Interviewer: The target is a sulfotransferase from a Flavobacteriales bacterium: MLTLLPVHGLRPNCYLWQARTREMSTTLDRRFIFIVGAARSGTTWLHRMLSMHPAIASLDGVELTVFTRYLAMPVAHFRQEKNDMEAGRWSLGLGAVWKEDRFMDEVGCFLDKVYGTVLETRPNATHILDKHPNYSRHIPLIAELVPNARFIHLIRDGREVVVSALSVNRRVGHSAGEVAQAAREWRDFVSQARDAGRTLDDRYLEVRYEELKDRGVDVLARIFTHCGLEADGELVSRIHAENHISRKQYSSGDMTLNALRSKPGAIWQQRLSLTDHYRIHRWAGNLLMQLGYAGPDWWATSPFDRLAIRFRSFLWRVGRALQGGFQTWKLAEVDPFEPLRAWRRS

The starting minibinder is: MKEYTLEELFSKVPPVDHVDFFFEVKELYEKGEAKNKSDREIYIILLEKSSKEYKEIAKKTKNFLEKIFLKLQILLNKFQIKKLKND

Folding the sequences together gives this model.
């Protein structure tokens, strides 16, 4: 029977050879560190600093995006297909044919190859480091696929994040829509990561950008110790000194923000209006307060600021109800319907 | 019952609030809370949410004039909701 090997004379499937050696892989046996956080929170800066530890293998300046761009949808598709087949609805895709264990083994093999590439930069490293802001939304998936993963959540004051995200030159203003969207994105990234972190116990560490800036040596030592790494004082001090915050201006890509940073006071106070502050408070104020960045009145520097916000819409509503000649003050110079029309069309 | 276009509903919102109203609507859709609801029903939901928020602020504020104007806004919301339900 086996003597009927035809003209195909093909060698055995390479998958079978890899399956036999897969449990011998050392790459996924390394300790994994994932830096997460909202964009503009300093995650690239932290990535560079942690990459300088001799026991960490990392591709500094590279965001692999493996869990977001390559795995989130395939895993979701497989699980939906499995559910549909088991429910008797239809038999579609690999989920109809493979057990989940088989699919997850292949995902594990893929991750082994991906992070094997990272390990090649430092083959004797005990730790592998990856960073991407959008991992903040996928922590449960990462924790499932990489059970030994630790997450460092870098959090920055959302008001500073909003200003940074309004990446316009100093001669061009910003729209109310851009402020609201940036505040909502910061809120969602941070809250999703924190929600996931509640179930991870010692695998999740929150770090504040402001503490990293002001007490960087102490913060770095805490991160290394948390990750099971040697926190030698001379090493940590050297890493901090070589990555001084003033040397990050060109890595942020925004000379305007760097110039404003050299001035007294917070940048969000100098660049943003009362209406912008209130809008940030509306969308992110609860989280700012939960994190200890702001009190309930942070957006209003005088008693009249609160009244100005409350009365501007009231006067317009009264004039509207009276039909006609009264118009709201010329406070809205931008067509607010355009974003909504564009969103409806999409 | 009168059908309202989104633009007609926005005409009832102060221009300074249009951006925030847009994102309030968008969040309702993202959370699935707008499923099977007309634009009029969505506007009523947002007016009710606004009234609840104004009540909480009015309880806490030390500013007597702010409290008065928040209560007046709640009353305007109540009138608008009644009109929208009866149209």
């Amino acid at each position: 029977m086996l003597t009927l090997l035809p003209v195909h004379g093909l060698r055995p499937n390479c998958y079978l050879w890899q399956a036999r050696t897969r449990e011998m892989s050392t790459t996924l046996d390394r300790r994994f560190i994932f830096i997460v956080g909202a964009a503009r929170s300093g995650t690239t800066w932290l990535h560079r600093m942690l990459s300088m530890h001799p026991a960490i293998a990392s591709l500094d300046g590279v965001e692999l995006t493996v869990f977001t761009r390559y795995l989130a949808m395939p895993v979701a598709h497989f699980r939906q297909e499995k559910n549909d087949m088991e429910a008797g609805r239809w038999s579609l895709g690999l989920g109809a044919v493979w057990k989940e264990d088989r699919f997850m083994d292949e995902v594990g093999c893929f991750l082994d190859k991906v992070y094997g590439t990272v390990l090649e930069t430092r083959p004797n490293a005990t730790h592998i480091l990856d960073k991407h802001p959008n991992y903040s939304r996928h922590i449960p998936l990462i924790a499932e696929l990489v059970p030994n993963a630790r997450f460092i959540h870098l959090i920055r004051d959302g008001r500073e994040v909003v200003v940074s995200a309004l990446s316009v030159n100093r001669r061009v203003g910003h729209s109310a829509g851009e402020v609201a969207q940036a505040a909502r994105e910061w809120r969602d990234f941070v809250s999703q990561a924190r929600d996931a972190g509640r179930t991870l116990d010692d695998r999740y560490l929150e770090v504040r950008y402001e503490e990293l800036k002001d007490r960087g040596v102490d913060v770095l030592a805490r991160i290394f110790t948390h990750c099971g790494l040697e926190a030698d004082g001379e090493l940590v001090s050297r890493i901090h000194a070589e990555n001084h915050i003033s040397r990050k201006q060109y890595s942020s890509g925004d000379m305007t923000l760097n110039a404003l940073r050299s001035k007294p006071g917070a940048i969000w106070q100098q660049r943003l209006s009362l209406t912008d502050h209130y809008r940030i408070h509306r969308w992110a104020g609860n989280l700012l307060m939960q994190l200890g960045y702001a009190g309930p009145d942070w957006w209003a520097t005088s008693p009249f600021d609160r009244l100005a916000i409350r009365f501007r819409s009231f006067l317009w509503r009264v004039g509207r109800a009276l039909q006609g000649g009264f118009q709201t003050w010329k406070l809205a110079e931008v067509d607010p319907f355009e974003p909504l029309r564009a969103w409806r069309r999409s | 019952m009168k059908e309202y276009t989104l633009e007609e509903l926005f005409s009832k919102v102060p221009p300074v609030d249009h951006v925030d109203f847009f994102f309030e609507v968008k969040e309702l859709y993202e959370k699935g809370e707008a499923k099977n609801k007309s634009d009029r029903e969505i506007y009523i939901i947002l007016l009710e949410k606004s009234s609840k928020e104004y009540k909480e602020i009015a309880k806490k504020t030390k500013n007597f004039l702010e409290k008065i104007f928040l209560k007046l806004q709640i009353l305007l919301n109540k009138f608008q909701i009644k009109k929208l339900k009866n149209d």

Designer: Every structure and binding outcome here is computed, not measured.

Interviewer: The first trial is Phe23Arg+Glu27Arg. Binder Phe23 rests against target Ala180, Arg184 and Trp283, among others, while Glu27 forms salt bridges with target Arg184 and Arg187. What happens?

Designer: Computed binding goes down sharply from the parent, the best design so far, and the binder shifts. Its Arg23 sits near target Arg187, and Arg27 finds no stable partner. Repulsion from this arginine-rich patch probably adds to the lost packing.

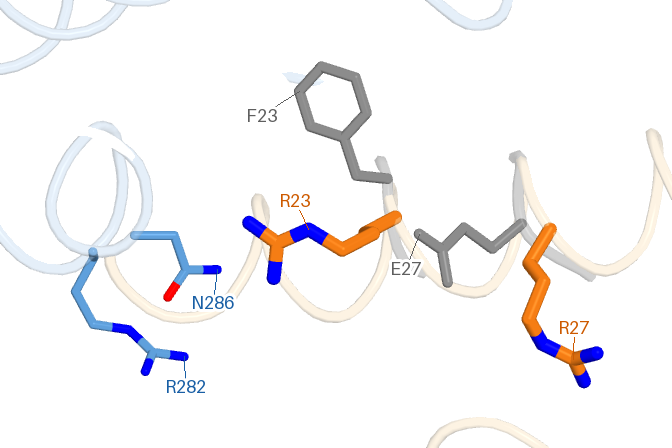
Phe23Arg+Glu27Arg near target Arg282 and Asn286, with the parent overlaid on the new pose, old side chains gray, new ones orange and target residues blue. These views use one predicted model apiece and draw its polar contacts as dashes; only those that persist from model to model count as bonds in the text.

Interviewer: What about Ser11Ala+Pro14Asp+Leu72Phe? Ser11 hydrogen-bonds to target Arg320, loop residue Pro14 lies against target Ser313, Trp316 and Arg317, and Leu72 meets target Phe314.

Designer: Computed binding goes down. Ala11 bonds to target Arg320 through its backbone, and Phe72 keeps the leucine's partner. Asp14 gains a salt bridge to target Arg312, which may not repay the loss of proline's fit and rigidity.

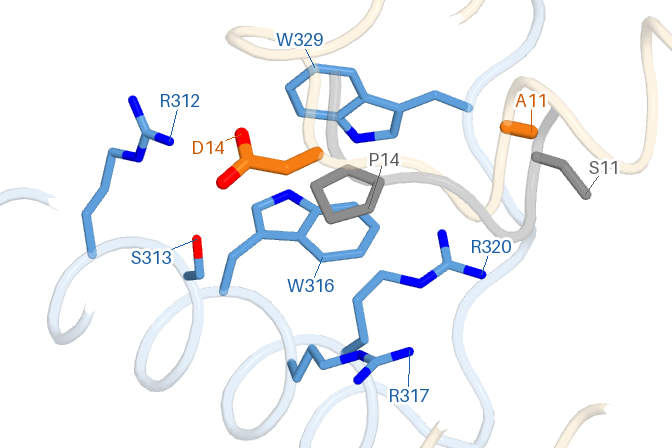
Ser11Ala+Pro14Asp beside target Arg312, Trp316 and Arg320.

Interviewer: And Lys12Met+Glu27Arg? Lys12 only grazes target Trp316, while Glu27 pairs with target Arg184 and Arg187.

Designer: There is a large drop in computed binding. Met12 stays peripheral, and Arg27 merely brushes target Trp283. The charge reversal is the likelier cause, since it removes the salt bridges.

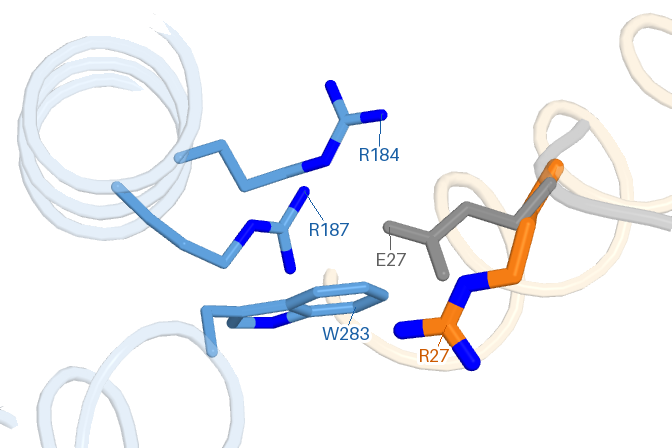
Glu27Arg with target Arg184, Arg187 and Trp283.

Interviewer: Next is Asp20Leu+Phe23Arg, in the binder's second helix. Asp20 pairs with target Arg279 and hydrogen-bonds to target Trp283, which Phe23 also touches.

Designer: Computed binding falls steeply. The binder cannot be placed reliably, so contacts offer no explanation, though losing both an acid and an aromatic ring here is plausibly costly.

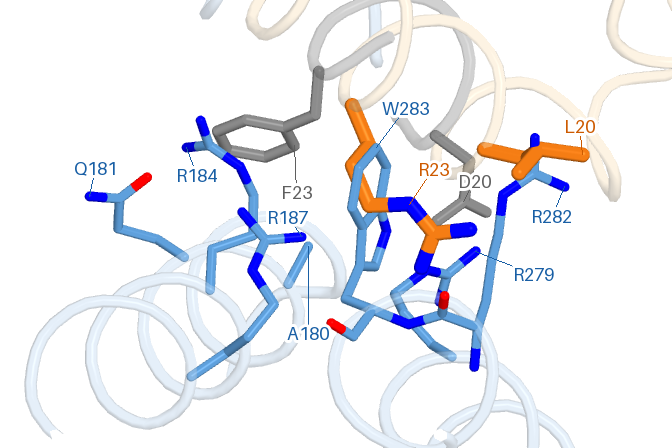
Asp20Leu+Phe23Arg overlaid on the parent's pose, near target Arg184, Arg279 and Trp283.

Interviewer: How does Leu6Ala+Pro14Arg fare? Leu6 touches target Leu340, and Pro14 sits against the target helix carrying Trp316.

Designer: It lowers computed binding. The binder moves, Ala6 meets target Trp343, and Arg14 has no lasting contact. Either original side chain may help hold the pose.

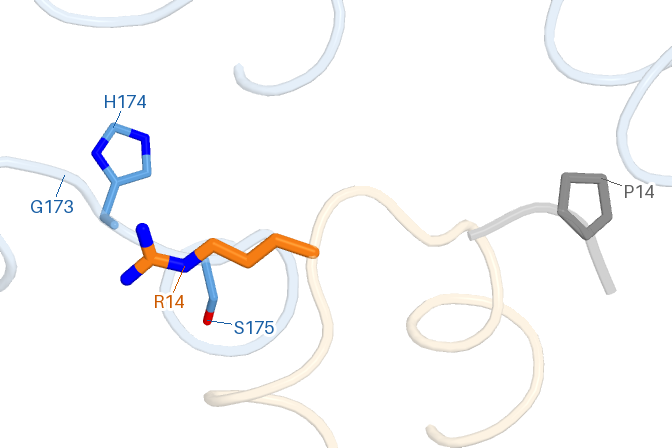
Pro14Arg near target Gly173, His174 and Ser175, with the parent overlaid on the new pose.

Interviewer: Consider Pro15Lys+Phe22Leu+Glu66Lys. Pro15 touches target Trp316, Phe22 touches target Pro339 and Leu340, and Glu66, in the binder's fourth helix, pairs with target Arg306 and Arg310.

Designer: Computed binding goes far down, with no trustworthy pose to inspect. A lysine facing those arginines could be repelled, but its effect is not isolated.

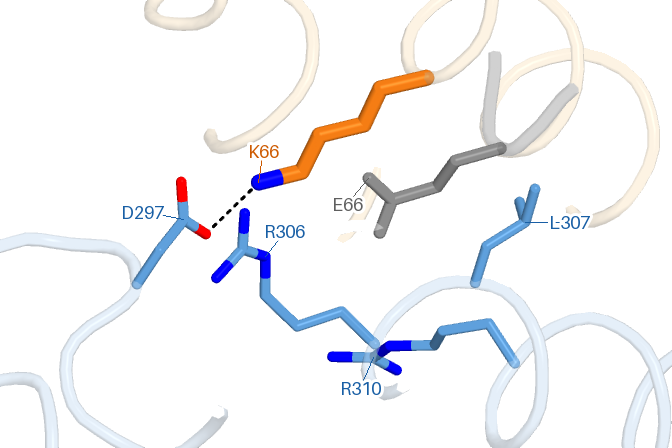
Glu66Lys with target Arg306, Leu307 and Arg310.

Interviewer: Glu27Asp+Glu66Asp shortens the acids paired with target Arg184 and Arg187, and with target Arg306 and Arg310. What follows?

Designer: A large fall in computed binding. Binder Asp66 keeps its salt bridges, but Asp27 loses target Arg187 and Trp283. Reach seems to matter as well as charge.

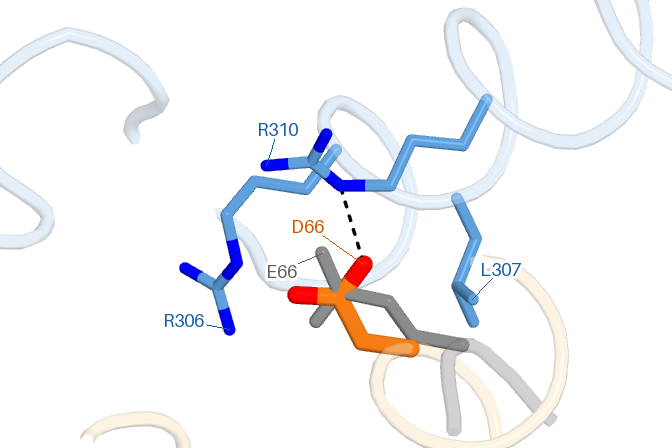
Glu66Asp beside target Arg306 and Arg310.

Interviewer: And Asp20Tyr+Lys26Met? Asp20 bonds to target Arg279 and Trp283, and Lys26 leans on target Trp343.

Designer: Computed binding drops heavily. Tyr20 lies against target Arg282 and Trp283 without the aspartate's polar bonds, and Met26 just skims target Leu340. Bulk appears to be a poor substitute for that acid.

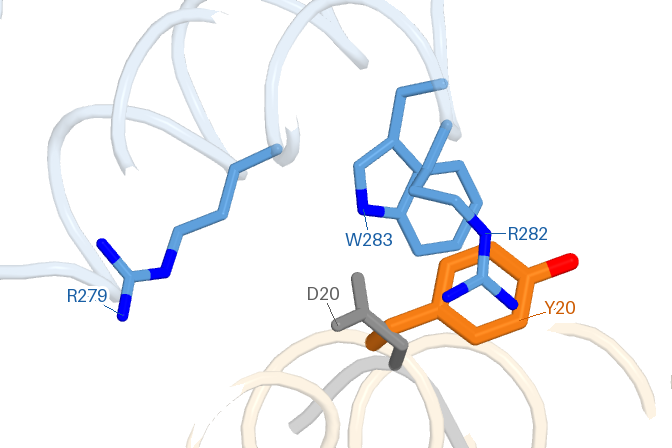
Asp20Tyr with target Arg279, Arg282 and Trp283.

Interviewer: What of Pro14Val+Val16Ile+Leu76His? Pro14 touches target Trp316 and Arg317, Val16's backbone bonds to target Arg279, and Leu76 rests on target Phe314 and Arg317.

Designer: This trial takes computed binding down. Val14 contacts target Arg317 and Arg320, but Ile16 has no settled partner and His76 hardly reaches the target. Lost nonpolar packing may be responsible.

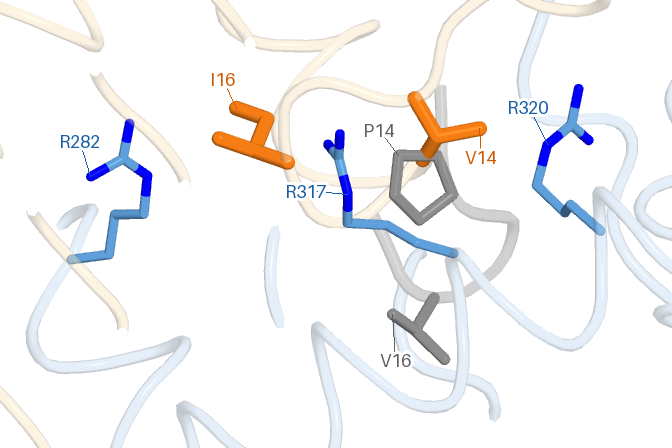
Pro14Val+Val16Ile near target Arg282, Arg317 and Arg320, with the parent overlaid on the new pose.

Interviewer: How about Glu7Lys+Lys26Leu+Gln73Phe? Glu7 skims target Phe337 and Arg341, Lys26 meets target Trp343, and Gln73 touches target Phe314 and hydrogen-bonds to target Arg317.

Designer: Computed binding is about level, so the parent stays. Lys7 meets target Asp335, and Leu26 meets target Leu340. Phe73 spreads over target Arg310, Ser313 and Phe314, perhaps offsetting the lost hydrogen bond with broader packing.

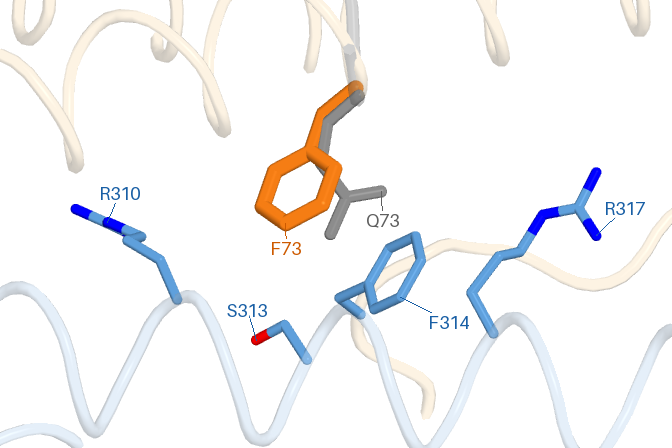
Gln73Phe with target Arg310, Ser313, Phe314 and Arg317.

Interviewer: Next is Glu7Gln+Val16Ile. Glu7, in the binder's first helix, grazes target Phe337 and Arg341, while Val16 touches target Arg312 besides bonding to target Arg279.

Designer: Computed binding goes up, and this becomes the parent. Gln7 rests against target Asp335, where a neutral amide may suit better than an acid. Ile16 keeps the backbone bond and reaches target Ile309. It also appears in an earlier losing trial, so it guarantees no gain.

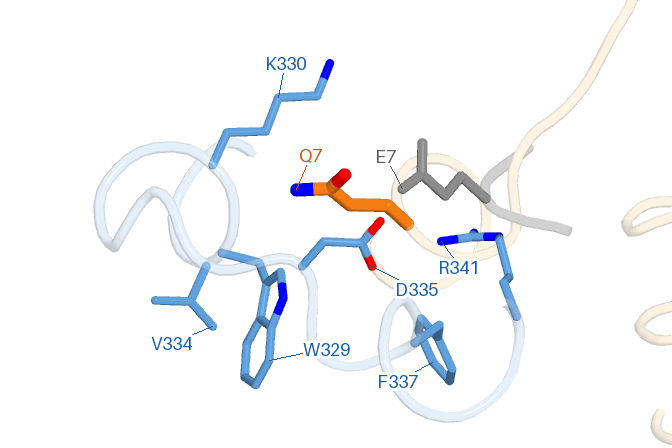
Glu7Gln beside target Asp335, Phe337 and Arg341.

Interviewer: And Gln7Phe+Lys12Arg+Leu65Met? Gln7 contacts target Asp335, Lys12 brushes target Trp316, and Leu65 lies against target Leu307.

Designer: Computed binding rises, and all three replacements pass into the new parent. Phe7 covers target Asp335 and Pro336, while Met65 keeps the leucine's partner. Arg12 lies along target Arg320 and Phe326 and hydrogen-bonds to the backbone of target Gly324 and Gly325. Binder Tyr4, Leu9 and Leu84 also gather around target Phe326. Engaging that loop is a plausible reason, though no replacement is tested alone.

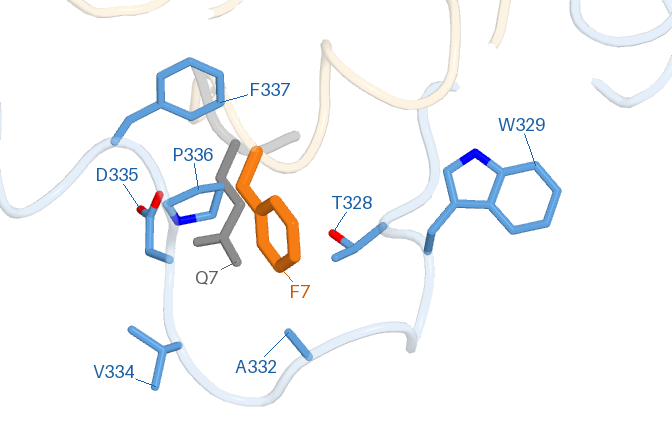
Gln7Phe with target Asp335, Pro336 and Phe337.

Interviewer: What does Pro14Phe+Met65Val do? Pro14 still sits against target Ser313, Trp316 and Arg317, and Met65 against target Leu307.

Designer: It sends computed binding far down. Val65 retains its partner, but Phe14 makes only glancing contact, and binder Tyr4 and Leu9 leave target Phe326. Proline may shape the binder's loop in a way that positions the first helix.

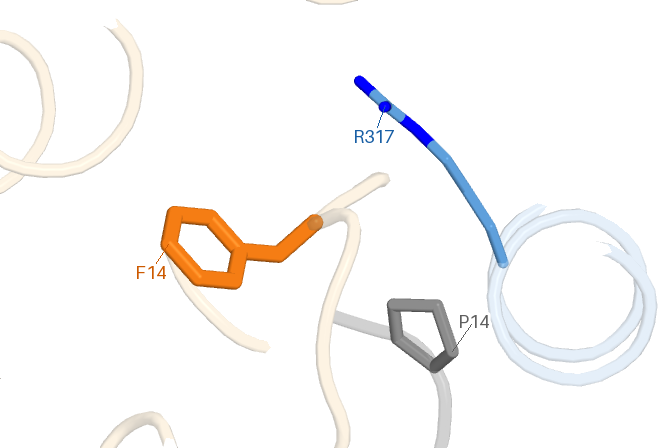
Pro14Phe near target Arg317, with the parent overlaid on the new pose.

Interviewer: Consider Pro14Val+Asp20Glu. Pro14 has those same partners, and Asp20 now pairs with target Arg279 and Arg282 while bonding to target Trp283.

Designer: Computed binding goes down. Glu20 keeps the polar bonds but packs less closely, and Val14 scarcely reaches target Trp316 and Arg317. Either replacement could loosen the fit.

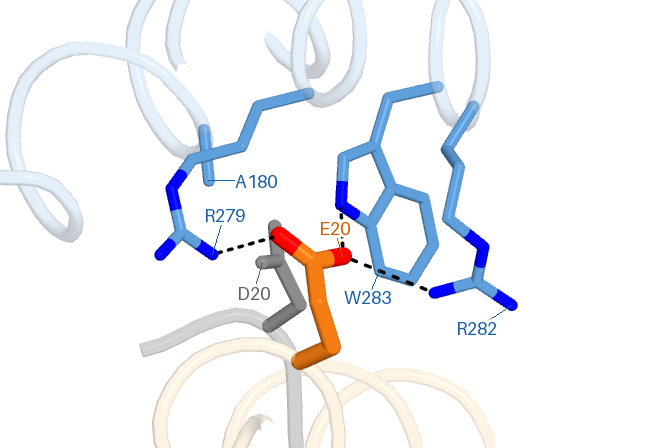
Asp20Glu with target Arg279, Arg282 and Trp283.

Interviewer: And Asp20Glu+Leu84Val? Asp20 sits among target Arg279, Arg282 and Trp283, and Leu84, late in the binder's fourth helix, touches target Phe326.

Designer: The drop in computed binding is large. Glu20 keeps its salt bridge to target Arg279 but not to Arg282, and Val84 has no consistent contact. Binder Lys83 also leaves target Phe326. The acid may be too long, the valine too short, or both.

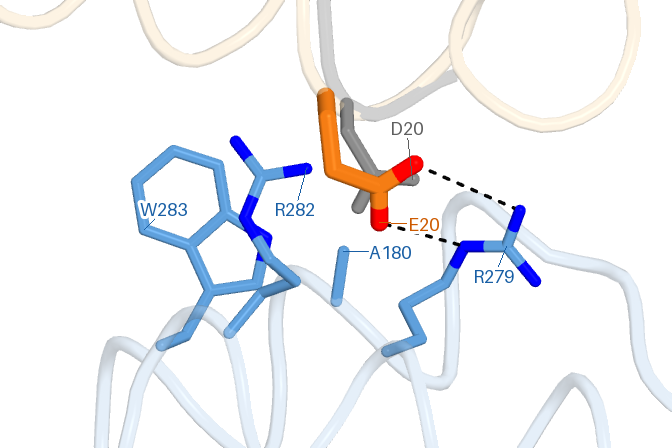
Asp20Glu beside target Ala180, Arg279, Arg282 and Trp283.

Interviewer: What about Phe7Gln+Ser50Glu+Gln73Asn? Phe7 rests on target Asp335 and Pro336, Ser50 in the binder's third helix has no regular partner, and Gln73 touches target Phe314 and bonds to target Arg317.

Designer: Computed binding falls. Gln7 bonds to the backbone of target Ala332 but leaves target Pro336. Glu50 gains a salt bridge to target Arg317, while the shorter Asn73 loses its bonds there. The new polar contacts apparently do not cover the losses.

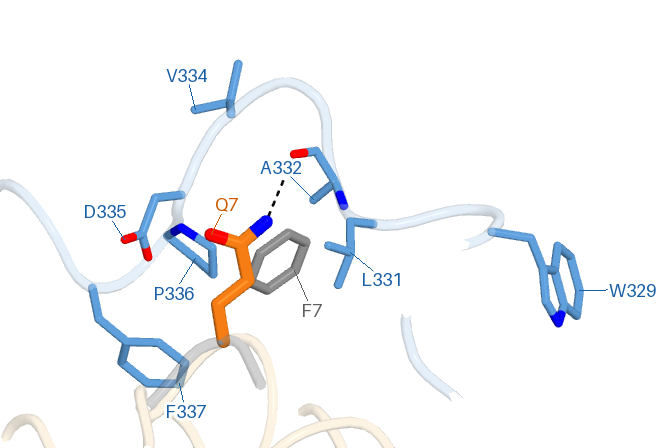
Phe7Gln with target Ala332, Asp335 and Pro336.

Interviewer: Which design comes out best overall?

Designer: The one carrying Glu7Phe+Lys12Arg+Val16Ile+Leu65Met relative to the start. Its computed binding is higher and its interface is confidently predicted: MKEYTLFELFSRVPPIDHVDFFFEVKELYEKGEAKNKSDREIYIILLEKSSKEYKEIAKKTKNFMEKIFLKLQILLNKFQIKKLKND

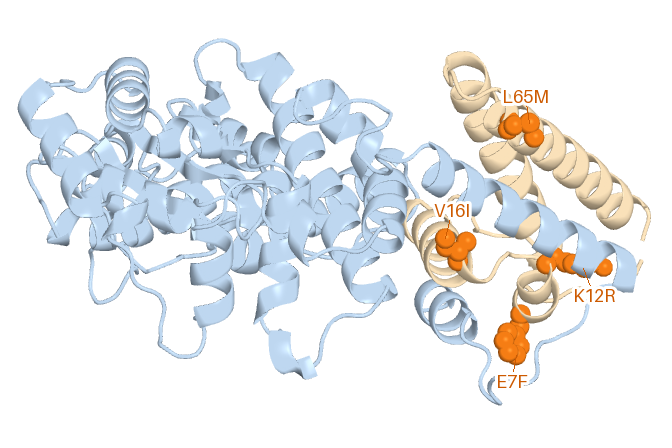
The whole final complex, target pale blue and binder pale orange, with side chains that differ from the start as orange spheres.

Interviewer: So what does this target want from a binder?

Designer: The predictions favor acids of suitable length facing its arginines: binder Asp20 at target Arg279 and Arg282, binder Glu27 at target Arg184 and Arg187, and binder Glu66 at target Arg306 and Arg310. They also favor close packing, with the binder's aromatic Phe23 against target Trp283, its rigid Pro14 against target Trp316, and nonpolar side chains such as its Leu76 around target Phe314.

At the edge, they favor the combination that puts binder Phe7 on target Pro336 and binder Arg12 along the target's Phe326 loop. They disfavor positive charge at binder positions 23, 27 and 66, resizing the key acids, and replacing Pro14. Since every trial changes several residues, each of these preferences is an inference.